The site on the flagellar protein FliJ from the Burkholderia cepacia complex poses a problem of mixed chemistry. Its helices display leucines, a valine and a tyrosine among charged and polar side chains, so a binder has to cover greasy surface while leaving the polar groups with either water or a suitable partner.

The target sequence is: MSIERAVGSLARLAELRKRDVDRLGAAFAERQTEHRRHRATLAQLQSLADELPEVRRGHPALAANGGDYKALLLDTIHRQADQLAVHERAMTDSRTALVEAMRRHRSLTAVLERRRGEMAHARDARSRKREDELATQAWLRQRTDGGRSFHDG

The starting design, a 66-residue minibinder, is: EVREAFLLLGEIGEEAEATRGDEEKLAEVWREFERKAAPFPESEREALALTVQSFFERIRERKRRQ

All structures here are models, and every effect on binding comes from a computed assessment of the interface, not from an experiment.

The binder starts with two helices against FliJ. On helix 1, V2, R3, F6, L7, L9 and G10 meet a surface that includes target L48, L52, V55, H59 and Y69. Helix 3 runs from a salt bridge between binder E46 and target R37 to another between binder R58 and target D68. Each round mutates the baseline, meaning the best design so far, and is judged against it.

## Round 1: L9→K

L9→K, in helix 1, is predicted to weaken binding. The leucine rests against target Y69, with a backbone hydrogen bond also linking the two residues, whereas the lysine variant cannot be placed reliably on FliJ. A charged tip is probably a poor substitute for a branched hydrocarbon beside this ring, and L9 stays.

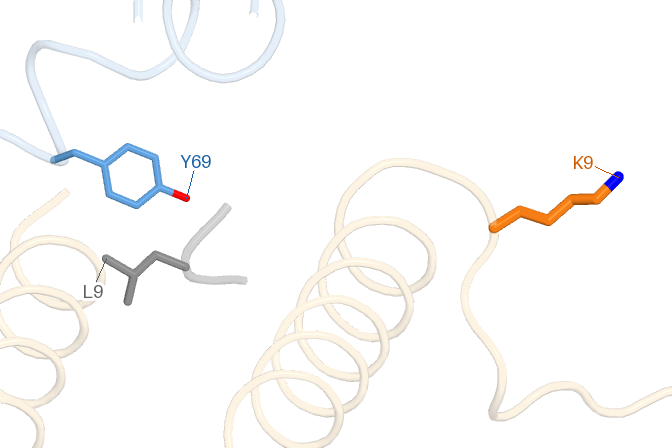
L9→K superposed on the baseline pose near target Y69, with the old side chain gray, the new one orange and the target residue blue. Only one of the repeated predictions is pictured each time, with dashes for its possible hydrogen bonds; the text goes by what most predictions agree on, which may be fewer bonds.

## Round 2: L9→Y

With L9→Y at the same position, computed binding goes down. The model settles on no trustworthy arrangement, so there are no new contacts to compare with the leucine's packing on target Y69. Tyrosine could in principle stack on that ring, but taken with lysine, the result suggests a preference for a compact, wholly nonpolar side chain.

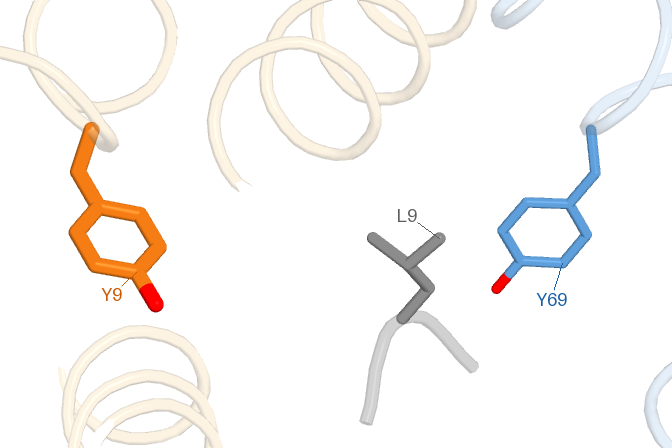
L9→Y overlaid on the baseline pose, with target Y69.

## Round 3: A47→I

A47→I, in helix 3, is predicted to impair binding. Alanine tucks its methyl group against target Q44 and L45, while the position of the isoleucine variant is uncertain. The helices may approach too closely here to admit a branched side chain. The starting design remains the baseline.

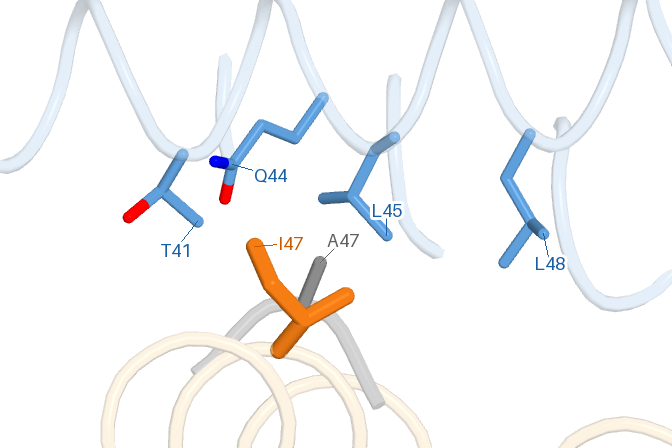
A47→I with target T41, Q44, L45 and L48.

## Round 4: F6→L

Predicted affinity is much higher with F6→L, in helix 1. The phenylalanine lies against target L48, L52, V55 and L73. Leucine keeps L48, L52 and V55, gives up L73 and adds target E51, while binder V2 picks up a contact with target S47.

Both side chains are hydrophobic, so the difference probably lies in shape. A smaller, more adaptable leucine may nest among these aliphatic groups better than a rigid ring, letting the start of helix 1 settle against FliJ. L6 is carried forward.

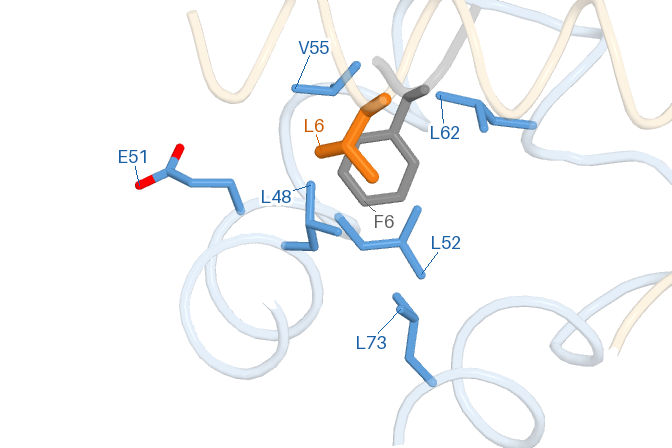
F6→L among target L48, E51, L52, V55, L62 and L73.

## Round 5: A47→V

A47→V, in helix 3, sends computed binding sharply down. The alanine's fit against target Q44 and L45 gives way to a complex that cannot be modelled with confidence. Valine is smaller than isoleucine, but it also branches right beside the backbone, which may be enough to hold the helices apart.

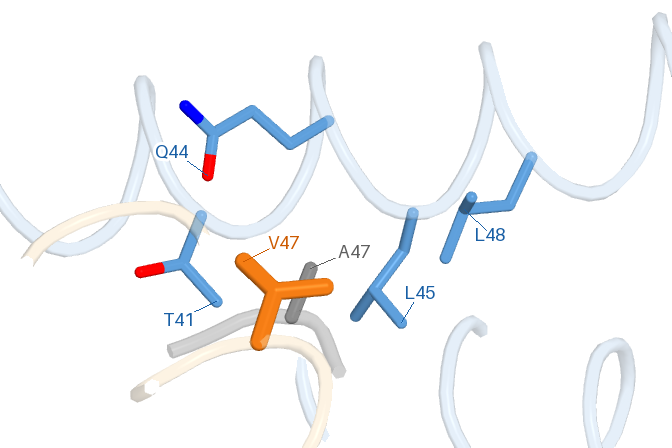
A47→V beside target T41, Q44, L45 and L48.

## Round 6: A47→H

A47→H is predicted to weaken binding greatly. Histidine might offer a hydrogen bond to target Q44, which alanine simply leans on, but no dependable binding mode emerges. A polar ring and branched hydrocarbons both do poorly here, which points to size more than polarity. The baseline keeps A47.

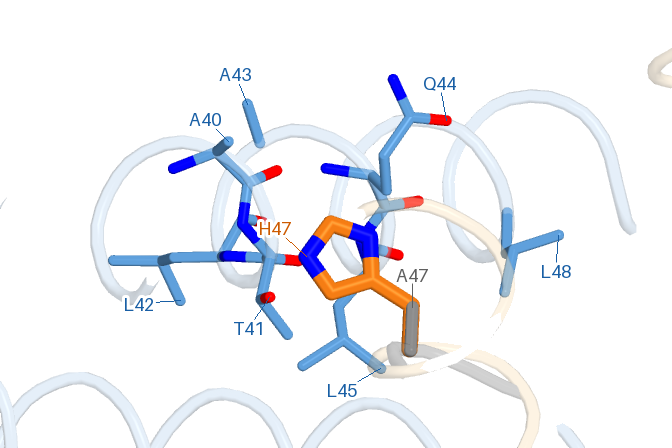
A47→H superposed on the baseline pose, with target residues including T41, Q44, L45 and L48.

## Round 7: R3→W

With R3→W, near the start of helix 1, predicted affinity is far lower. In the current baseline the arginine lies against target V55, and tryptophan touches both V55 and target E54. These contacts do not explain the loss. One possibility is that a flexible, well-hydrated cation suits the neighbourhood of that glutamate better than a bulky indole does. R3 is retained.

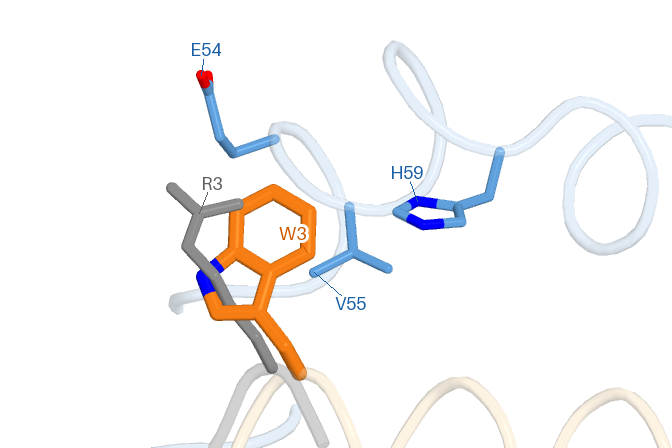
R3→W with target E54, V55 and H59.

## Round 8: E14→D

E14→D, further along helix 1, leaves computed binding about the same. Glutamate reaches target A61, whereas aspartate, with the same charge on a shorter arm, only grazes target Y69. The contact with A61 therefore seems to be worth little, and the baseline is unchanged.

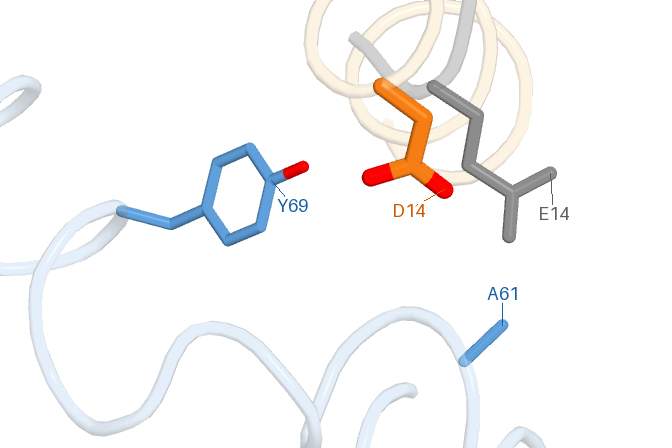
E14→D with target A61 and Y69.

## Round 9: R58→M

Predicted affinity is essentially unchanged by R58→M, in helix 3. In this baseline the arginine forms salt bridges with target D68 and D75, and methionine trades them for nonpolar contact with target L72. Binder R62 takes over the pairing with D68, while binder E17 comes close to that same negative charge. The gains and losses plausibly cancel, and the mutation is not kept.

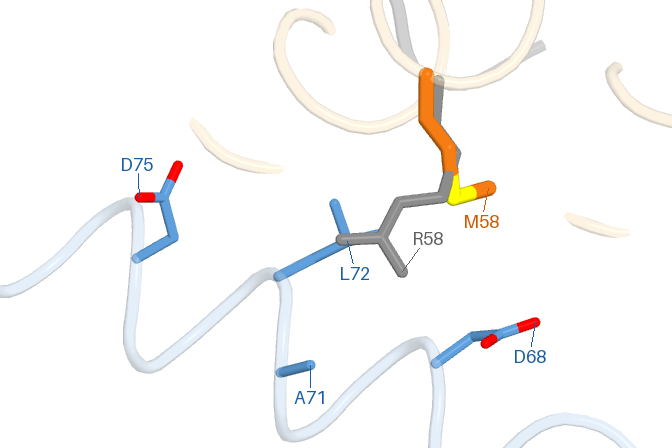
R58→M with target D68, A71, L72 and D75.

## Round 10: A47→L

A47→L, in helix 3, is predicted to impair binding severely. Where alanine meets target Q44 and L45, leucine yields no credible docked structure. Leucine is comfortable in helices and branches further from the backbone than valine or isoleucine, so bulk looks a likelier common cause than poor helix formation.

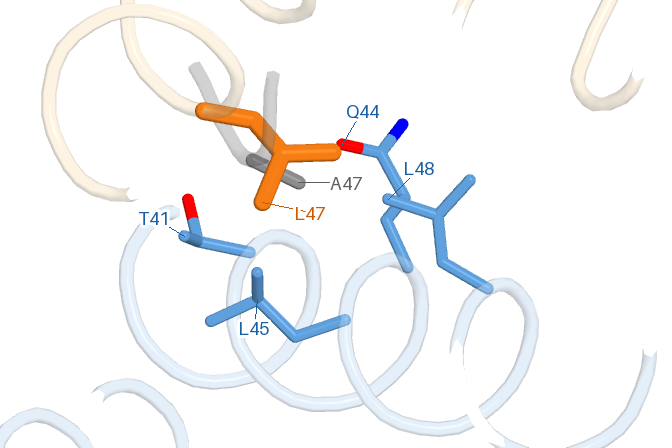
A47→L with target T41, Q44, L45 and L48.

## Round 11: E17→Y

Computed binding holds about level with E17→Y, in helix 1. The glutamate only brushes target N65, and tyrosine finds no consistent partner. Elsewhere, binder E44 loses its contact with target Q44. Position 17 appears too peripheral for an aromatic ring to bury useful surface, and E17 stays.

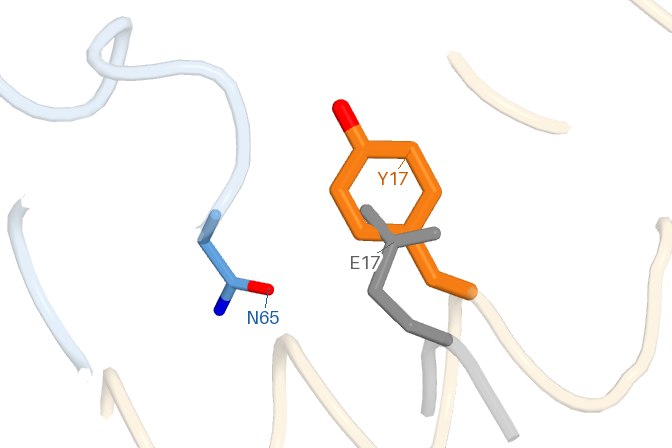
E17→Y with target N65.

## Round 12: S54→V

S54→V, in helix 3, is predicted to strengthen binding. Serine hydrogen-bonds to target T76 and R79. Valine cannot make those bonds, but it packs against both residues and also reaches target L72. Binder E57 gains a salt bridge with R79, while binder L50 loses touch with target Q80.

A hydroxyl can bond to water about as well as to a protein, so the serine may contribute little net benefit. Valine probably does more by covering nonpolar surface, with E57 now answering the charge of R79. V54 joins L6 in the baseline.

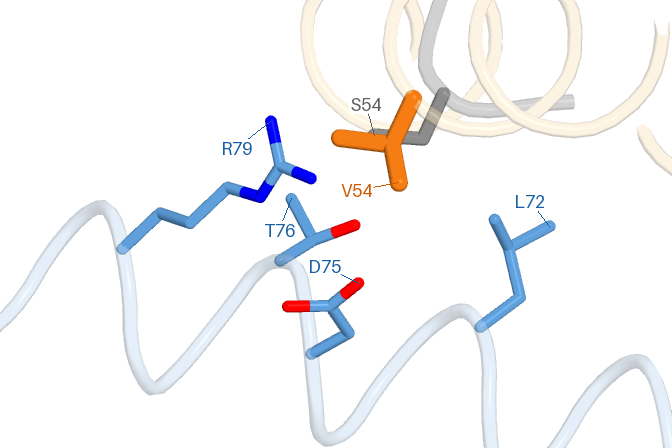
S54→V with target L72, D75, T76 and R79.

## Round 13: E14→T

E14→T, in helix 1, makes no appreciable difference to predicted affinity. The glutamate's contact with target A61 disappears, and threonine makes only glancing contact with target Y69. Aspartate has already suggested that length matters little here, and threonine suggests the same of charge. The baseline keeps E14.

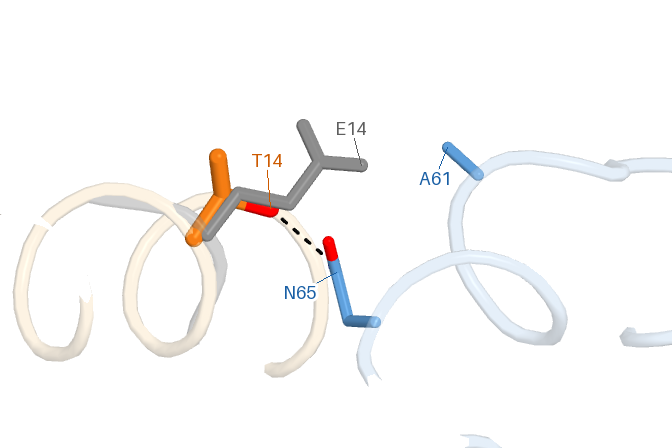
E14→T with target A61 and N65.

## Round 14: E14→M

With E14→M, computed binding stays roughly where it is. Methionine lies against target A61 just as glutamate does. Making that contact more hydrophobic brings no evident reward, perhaps because an alanine at the rim offers so little surface to bury. The mutation is left behind.

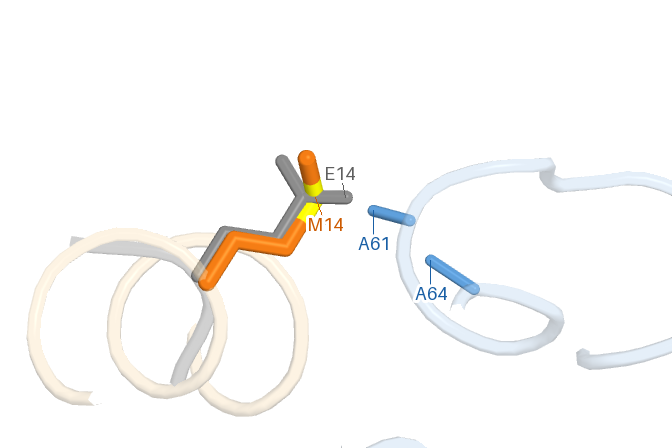
E14→M with target A61 and A64.

## Round 15: A47→L

A47→L, now made on the baseline containing V54, gives a much lower predicted affinity. Alanine still sits against target Q44 and L45, and the leucine variant again lacks a well-defined placement. Better packing further along helix 3 apparently does not make up for crowding here, so A47 remains.

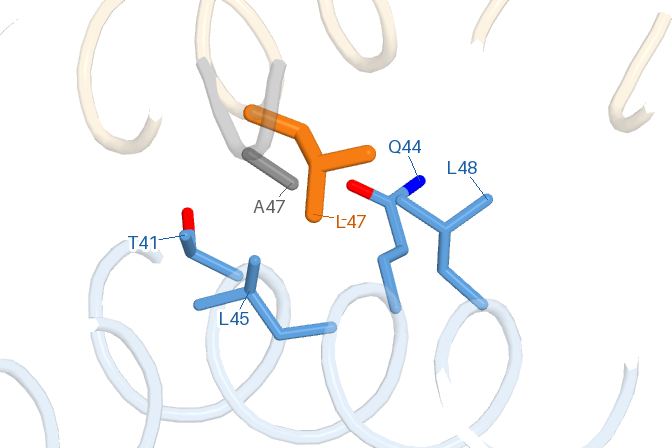
A47→L alongside target T41, Q44, L45 and L48.

## Round 16: T51→F

T51→F, in helix 3, is predicted to leave binding about the same. Threonine contacts target L72 and L73, and phenylalanine keeps both while extending to target Y69. Binder L9 meanwhile loses its packing against Y69 and gains a backbone hydrogen bond with it. The new ring may simply redistribute contact around that tyrosine, and T51 is retained.

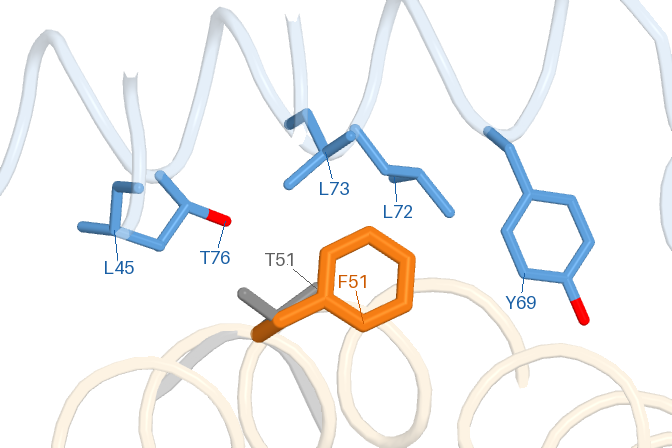
T51→F with target L45, Y69, L72, L73 and T76.

## The best design

The best design of the series carries F6→L and S54→V. Its interface is modelled with confidence, and its predicted affinity is far higher than that of the starting design.

Its sequence is: EVREALLLLGEIGEEAEATRGDEEKLAEVWREFERKAAPFPESEREALALTVQVFFERIRERKRRQ

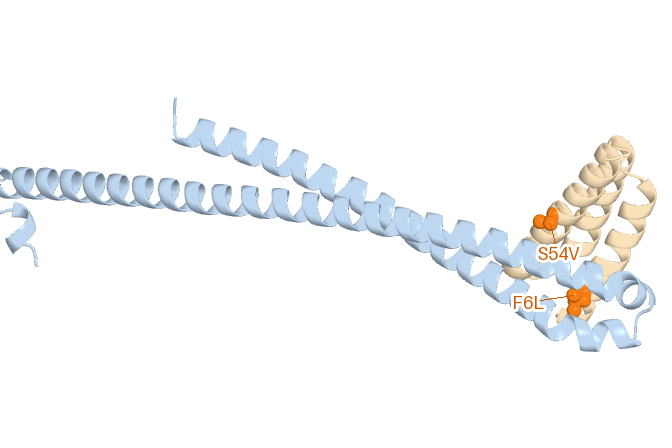
The whole final complex, with FliJ pale blue, the binder pale orange and the side chains of binder L6 and V54 as orange spheres.

## What FliJ wants from a binder

The predictions favor moderately sized aliphatic side chains on the target's hydrophobic patches. On helix 1, that means leucine in preference to phenylalanine at position 6, against target L48, L52 and V55, and leucine at position 9, against target Y69. On helix 3, it means valine over serine at position 54, against target L72, T76 and R79, with binder T51 and F55 also covering L72. Binder position 47, facing target Q44 and L45, is best left as alanine, since every larger residue tried lowers computed binding.

Around this core, the preferred model pairs binder E46 with target R37, binder E57 with target R79, and binder R58 with target D75, although methionine serves about as well at position 58. The changes tried at binder positions 14, 17 and 51 make little predicted difference. What the predictions argue against is bulk at binder position 47, lysine or tyrosine at position 9, and tryptophan in place of arginine at position 3.